# Tuning a nanobody against a putative carboxymuconolactone decarboxylase

The target was a putative carboxymuconolactone decarboxylase family protein. Its modelled binding site was a mostly helical, acidic patch that included the C-terminal end of the chain shown.

Target sequence: MNSLKEILENKKINEKRLEKEAPDLYNGFMAMASHYYKEGSLSTKYKQLMSVTAAVATKCVPCMVISANNAINAGATREEVIEAAAIGIKFGGASAYTIVRNNLLNCLDEIESIH

Starting nanobody: QVQLVETGGGLVQPGGSLRLSCTASGFTDGIFYMRWVRQAPGKGLEWLSGILVYTGLTTYADSVKGRFTISRDNAKNTLYLQMNSLQPDDTAVYFCAANVRRYGPGRGGSEVIEYWGQGTQVTVSS

The site centred on target Asn106, Asp109, Glu110 and Glu112 through His115, with Arg78, Glu79 and Ser3 nearby. Numbering is sequential along each chain and follows no antibody scheme.

Binding outcomes were computed from predicted structures; neither was measured. Each round made changes to the working design, meaning the highest-ranked nanobody so far.

## 1. p.Asn99Arg and p.Gly108Leu

Both changes fell in the binder's CDR3 loop, where Asn99 grazed target Glu112 and Gly108 had no consistent partner. The variant ranked higher and became the working design.

Arg99 hydrogen-bonded to the backbone of target Glu112 and Ser113, while Leu108 only brushed Glu79. Binder Val112 settled against target Glu112, and binder Tyr33 lost its hydrogen bond to His115. Arginine's longer reach probably helped, though neither change was tested alone.

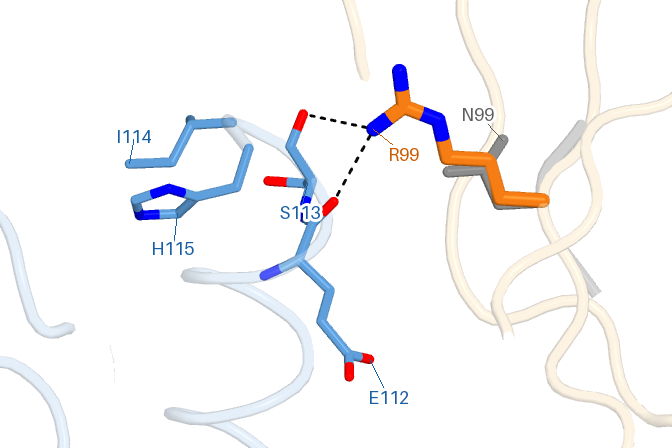
The p.Asn99Arg change beside target Glu112 through His115, with the old side chain gray, the new one orange and target residues blue. Throughout, dashed lines are the polar contacts of just the one model drawn; the discussion ignores those that don't recur across predictions.

## 2. p.Phe32His and p.Arg101Glu

Phe32 in CDR1 rested against target Asp109 and Glu112. Arg101 in CDR3 formed salt bridges with both, while lying against the like-charged target Arg78. Replacing them was predicted to destabilize the complex greatly.

No reliable binding pose emerged. Glutamate would plausibly repel the two acids, and histidine may have weakened the packing.

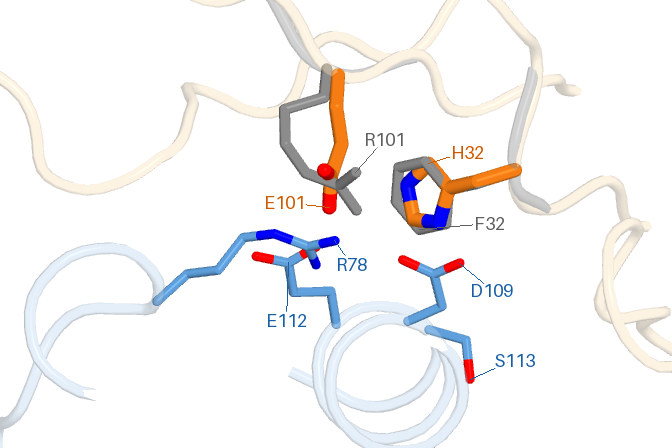
The p.Phe32His and p.Arg101Glu changes, laid onto the earlier design's pose, with target Arg78, Asp109, Glu112 and Ser113.

## 3. p.Phe32Thr and p.Ser110Lys

Binder Phe32 covered target Asp109 and Glu112, while Ser110 in CDR3 hydrogen-bonded to target Glu79, partly through backbone atoms. This pair of changes ranked far lower.

The nanobody could not be placed with confidence. Lysine might seem a good partner for Glu79, but any attraction apparently failed to offset losing the ring, the serine or both.

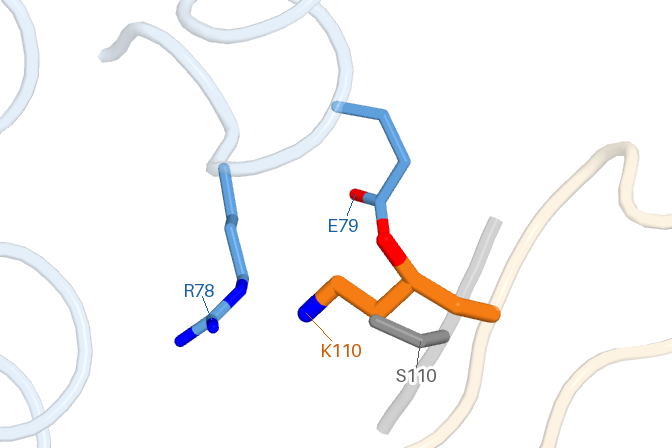
The p.Ser110Lys change beside target Arg78 and Glu79.

## 4. p.Arg101Ile and p.Ser110Arg

This round replaced binder Arg101, which bridged to target Asp109 and Glu112, and binder Ser110, the partner of target Glu79. The variant was predicted to bind far more weakly.

Its position on the target was uncertain. The loop's net charge had not changed, which suggested that where an arginine sat mattered more than simply having one.

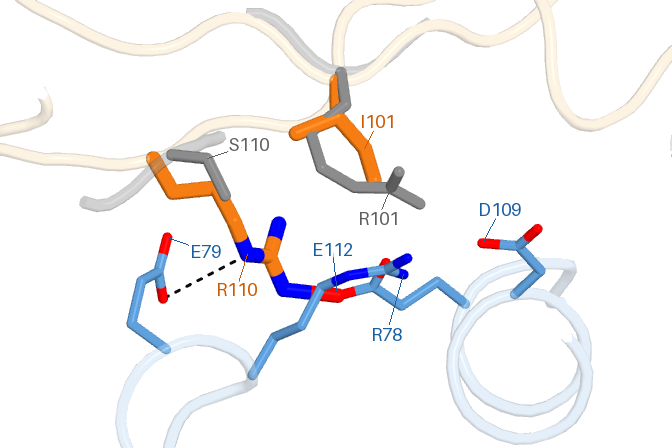
The p.Arg101Ile and p.Ser110Arg changes with target Arg78, Glu79, Asp109 and Glu112.

## 5. p.Phe32Ser and p.Val112Tyr

Binder Phe32 and Val112 both leaned on target Glu112, with Phe32 also reaching Asp109. The resulting design ranked far below the working design.

There was no trustworthy pose to inspect. Serine may have left a gap where the ring had been, or tyrosine may have crowded CDR3.

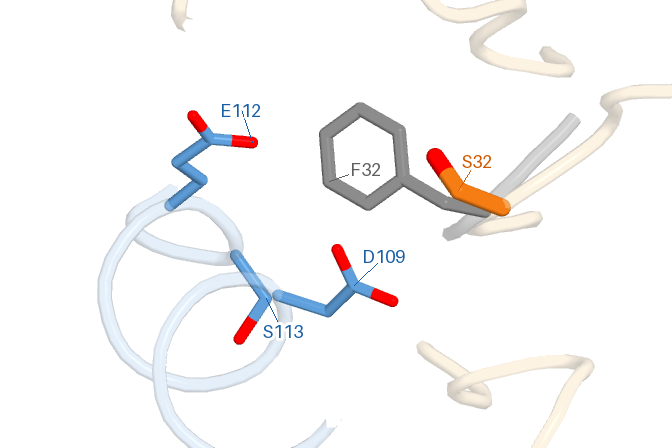
The p.Phe32Ser change near target Asp109, Glu112 and Ser113.

## 6. p.Tyr103Lys

Tyr103 in CDR3 made only glancing contact with target Glu79. With lysine there, the design ranked about the same, and the change was not kept.

Lys103 found no lasting partner on the target. The position was probably too peripheral for an added positive charge to matter.

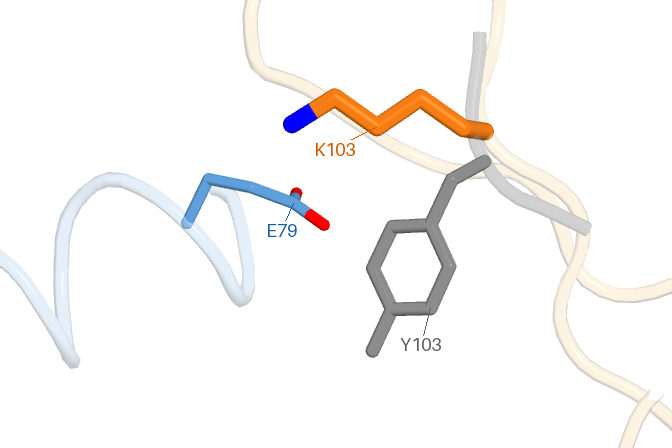
The p.Tyr103Lys change with target Glu79.

## 7. p.Leu52Phe

Leu52 in CDR2 nestled against target Asp109 and Glu110. This single change was predicted to destabilize the complex severely.

The variant had no dependable pose. Both side chains are hydrophobic, so shape was the likely problem: a broad, rigid ring may not have fitted where leucine met the helix.

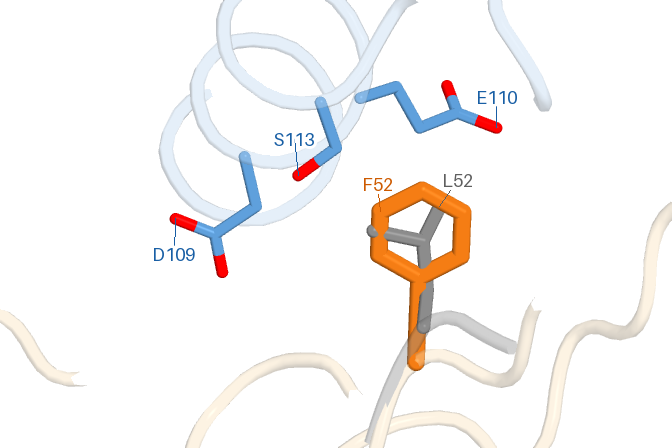
The p.Leu52Phe change beside target Asp109, Glu110 and Ser113.

## 8. p.Ser110Phe and p.Val112Tyr

In CDR3, Ser110 hydrogen-bonded to target Glu79, and Val112 touched target Glu112. The doubly aromatic variant ranked lower.

Phe110 lay against target Arg78, Glu79 and Glu112, while Tyr112 both packed against Glu112 and hydrogen-bonded to it. The added contact may not have repaid the loss of serine's hydrogen bonds, since covering charged groups without a polar partner is costly.

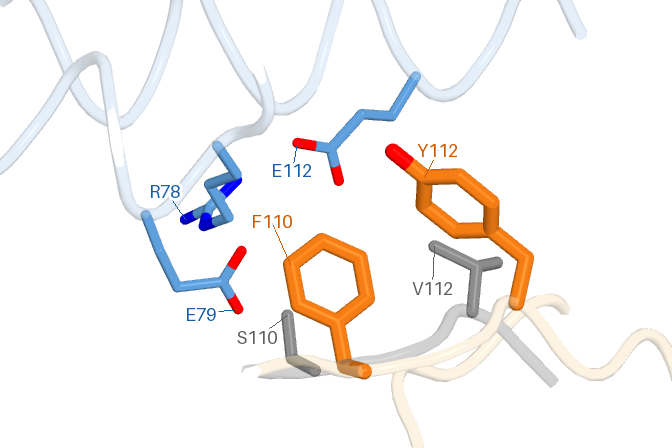
The p.Ser110Phe and p.Val112Tyr changes with target Arg78, Glu79 and Glu112.

## 9. p.Thr55Ser

Thr55 in CDR2 sat against target Met1 and Asn106. The serine version was predicted to bind more tightly and was carried forward.

Ser55 kept the contact with Asn106 but no longer touched Met1. Dropping threonine's methyl group may have eased crowding, although the contacts alone did not explain the gain.

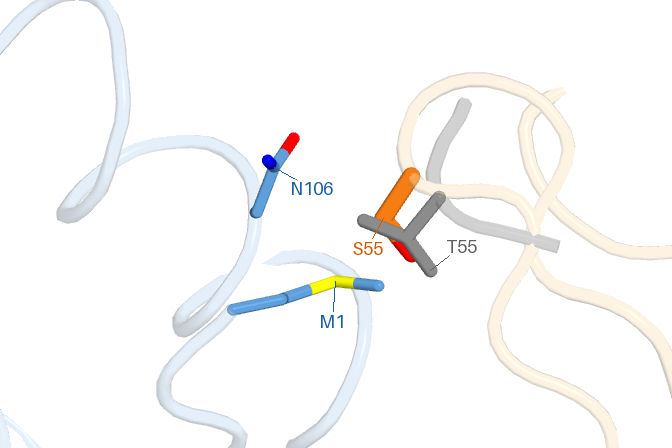
The p.Thr55Ser change near target Met1 and Asn106.

## 10. p.Leu57Ser and p.Ser110Tyr

Leu57 in CDR2 touched target Ser3 and Glu110, while binder Ser110 hydrogen-bonded to target Glu79. Together, the changes were predicted to destabilize the complex.

Ser57 lost regular contact with the target. Tyr110 spread over target Arg78, Glu79 and Glu112 and hydrogen-bonded to the last. That new bond apparently could not make up for the missing leucine packing, the lost bond to Glu79 or both.

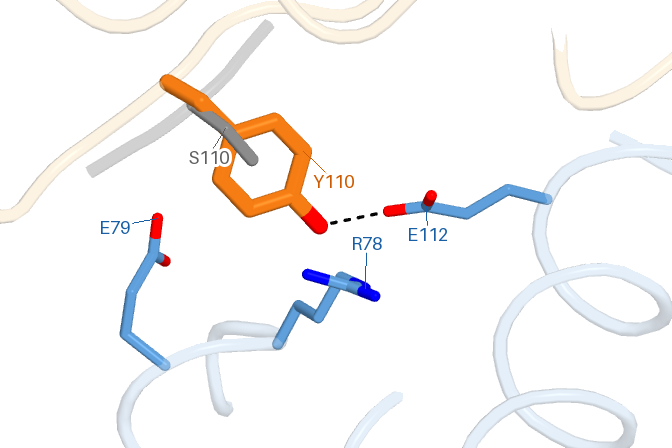
The p.Ser110Tyr change beside target Arg78, Glu79 and Glu112.

## 11. p.Phe32Met and p.Arg99Asp

Binder Phe32 lay on target Asp109 and Glu112, and binder Arg99 by now hydrogen-bonded to the backbone of target Glu112, Ser113 and His115. The variant ranked lower.

Met32 preserved the ring's contacts, but Asp99 held on to nothing, and binder Arg101 lost its salt bridge to target Asp109. Aspartate seemed the likelier cause, since its short, negative side chain cannot donate hydrogen bonds, though methionine may have contributed.

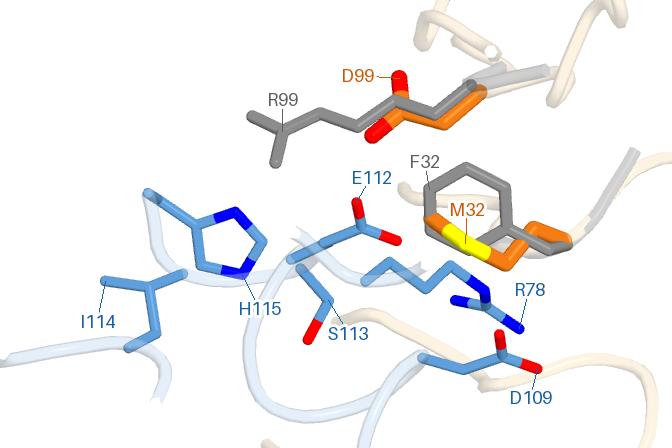
The p.Phe32Met and p.Arg99Asp changes with target Arg78, Asp109 and Glu112 through His115.

## 12. p.Phe32Tyr and p.Tyr33Arg

These CDR1 neighbours lined the target helix, Phe32 against Asp109 and Glu112, and Tyr33 against Ser113. With both replaced, the nanobody was predicted to bind much more weakly.

No convincing arrangement of the complex was found. The extra hydroxyl at position 32 may have lacked room, or flexible arginine may have been a poor substitute for the ring at 33.

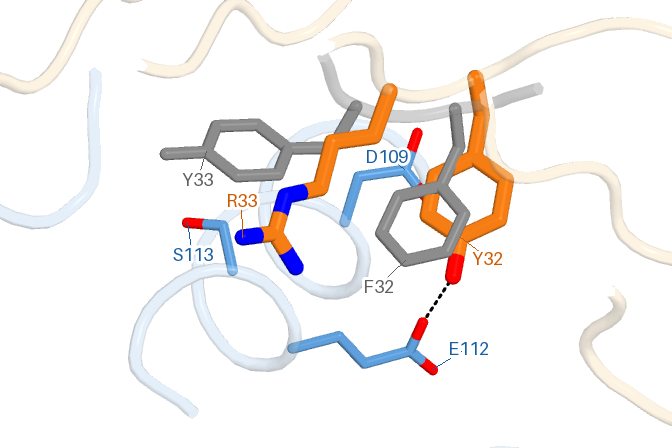
The p.Phe32Tyr and p.Tyr33Arg changes beside target Asp109, Glu112 and Ser113.

## 13. p.Ser55Glu and p.Arg99Glu

Binder Ser55 touched target Asn106, and binder Arg99 held the backbone at the target's C-terminal end. Putting glutamate at both positions gave a design that ranked far lower.

Its pose was too uncertain to assign contacts. Repulsion from the acidic site was a reasonable explanation, along with the loss of arginine's hydrogen-bond donors and extra bulk at position 55.

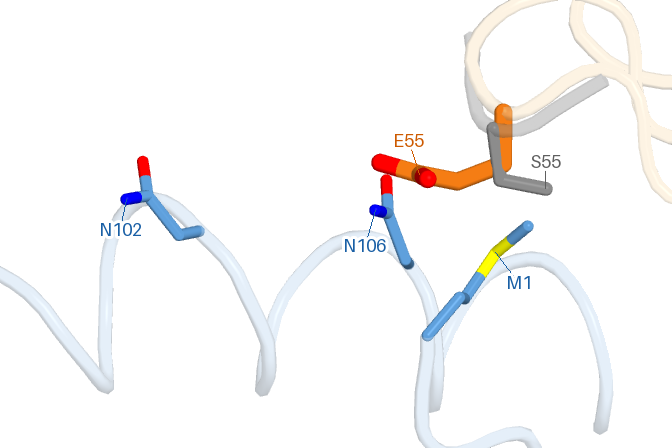
The p.Ser55Glu change, laid onto the earlier design's pose, with target Met1, Asn102 and Asn106.

## 14. p.Arg101Ala

Binder Arg101 paired with target Asp109 and Glu112 but also sat close to the positive target Arg78. Trimming it to alanine was predicted to destabilize the complex sharply.

The variant could not be positioned reliably. This change isolated Arg101 and suggested that its salt bridges and packing far outweighed any repulsion from Arg78.

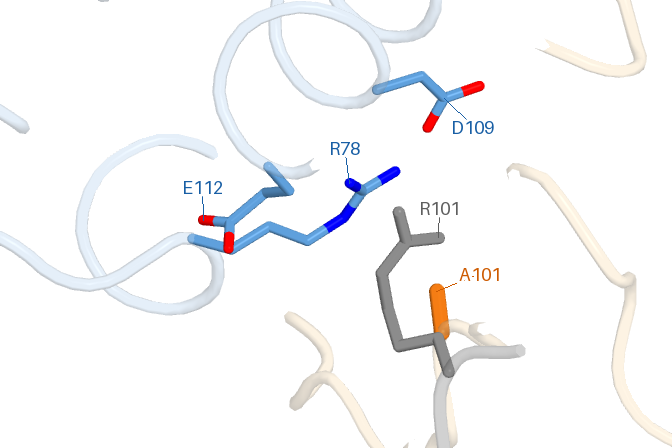
The p.Arg101Ala change with target Arg78, Asp109 and Glu112.

## 15. p.Tyr54Phe and p.Ser110Phe

Tyr54 in CDR2 skimmed target Asn106 and Asp109, and binder Ser110 hydrogen-bonded to target Glu79. The variant was predicted to bind more weakly.

Phe54 kept the same faint contacts, while Phe110 exchanged the hydrogen bond for packing against target Arg78, Glu79 and Glu112. As in rounds 8 and 10, a ring at binder position 110 accompanied a decline, a suggestive pattern even though each case included another change.

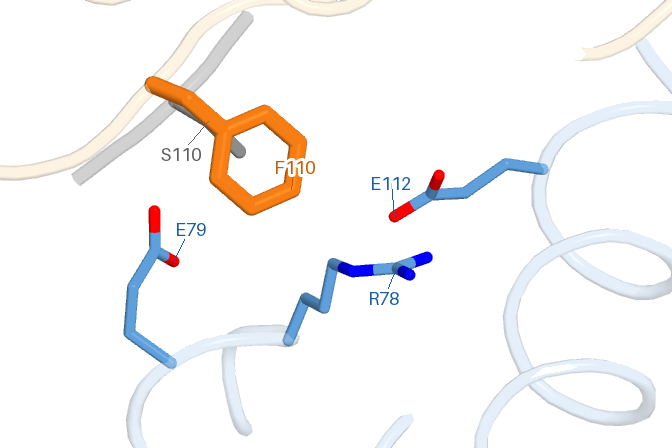
The p.Ser110Phe change near target Arg78, Glu79 and Glu112.

## 16. p.Arg99Lys and p.Gly109Arg

In CDR3, Arg99 bonded to the backbone of target Glu112, Ser113 and His115, and Gly109 lightly touched target Glu79. This variant ranked higher and became the working design.

Lys99 retained those hydrogen bonds and added packing against Ser113, while Arg109 only grazed Glu79. Lysine may have fitted the helix end better, or the extra positive charge may have suited the acidic surface; the two effects could not be separated.

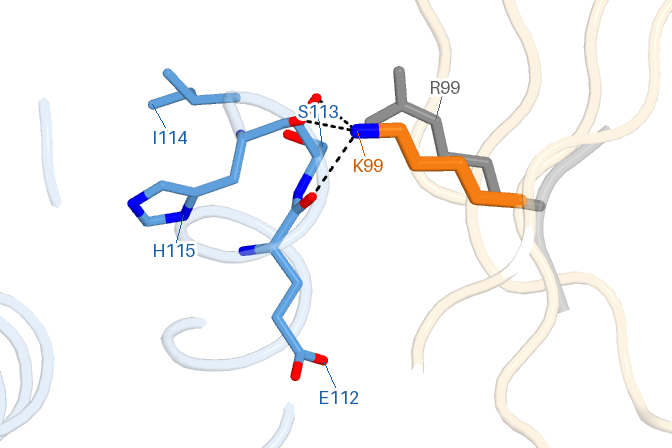
The p.Arg99Lys change beside target Glu112 through His115.

## 17. p.Leu52Met and p.Val112Ala

Binder Leu52 pressed against target Asp109 and Glu110, and binder Val112 against target Glu112. These changes were predicted to destabilize the complex.

Met52 kept leucine's partners and also reached target Ser113, and binder Arg109 gained contact with target Thr77, but Ala112 lost its hold. Losing valine's packing may have outweighed the additions, or methionine's flexibility may have carried its own cost.

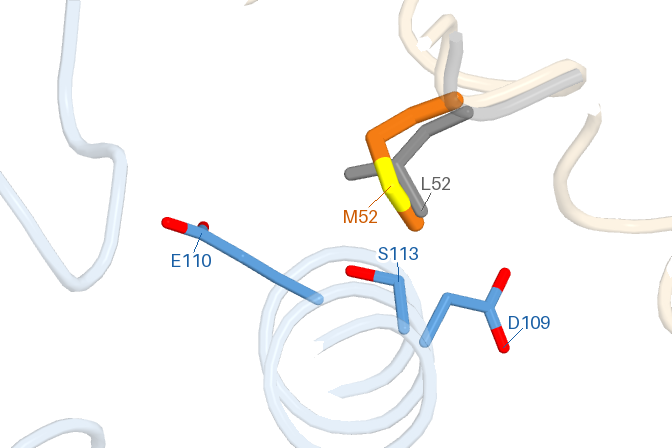
The p.Leu52Met change with target Asp109, Glu110 and Ser113.

## 18. p.Tyr33Leu and p.Tyr54Gln

Binder Tyr33 rested on target Ser113, while binder Tyr54 brushed target Asn106 and Asp109. Without the two tyrosines, the design ranked far lower.

Leu33 and Gln54 touched the same residues as before, so the contacts did not account for the drop. The rings may have helped to shape their loops.

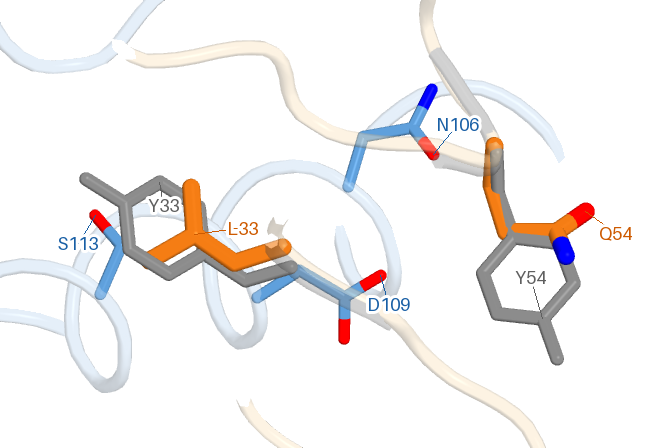
The p.Tyr33Leu and p.Tyr54Gln changes near target Asn106, Asp109 and Ser113.

## The final design

The overall best design came from round 16 and ranked far higher than the start. It carried p.Thr55Ser, p.Asn99Lys (by way of arginine), p.Gly108Leu and p.Gly109Arg. Its interface was predicted with moderate confidence.

Final nanobody: QVQLVETGGGLVQPGGSLRLSCTASGFTDGIFYMRWVRQAPGKGLEWLSGILVYSGLTTYADSVKGRFTISRDNAKNTLYLQMNSLQPDDTAVYFCAAKVRRYGPGRLRSEVIEYWGQGTQVTVSS

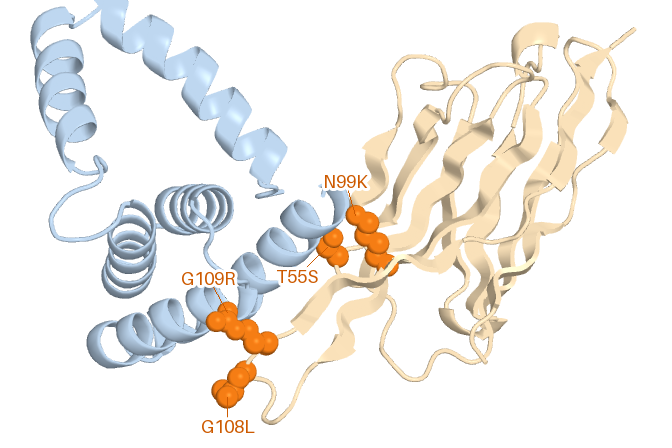
The whole final complex, with the target pale blue, the binder pale orange and side chains that differ from the start as orange spheres.

## What this target wants from a binder

The predictions favored well-placed positive charges in CDR3: an arginine at binder position 101 to bridge target Asp109 and Glu112, and a lysine or arginine at 99 to hydrogen-bond to the backbone where the target's last helix ended.

Around those charges, they favored close packing along that helix. Binder Phe32 covered target Asp109 and Glu112, Tyr33 met Ser113, Leu52 met Asp109 and Glu110, and Val112 met Glu112. Small, polar serines suited binder position 55, beside target Asn106, and apparently position 110, which hydrogen-bonded to target Glu79.

The clearest things to avoid in the binder, each tested alone, were trimming Arg101 and putting phenylalanine at 52. Paired changes also argued against acids at 55, 99 or 101, bulky residues at 110, and replacing the CDR1 aromatics. Touching more of the target was not enough: variants that gained packing while giving up an existing hydrogen bond or close contact were predicted to bind more weakly.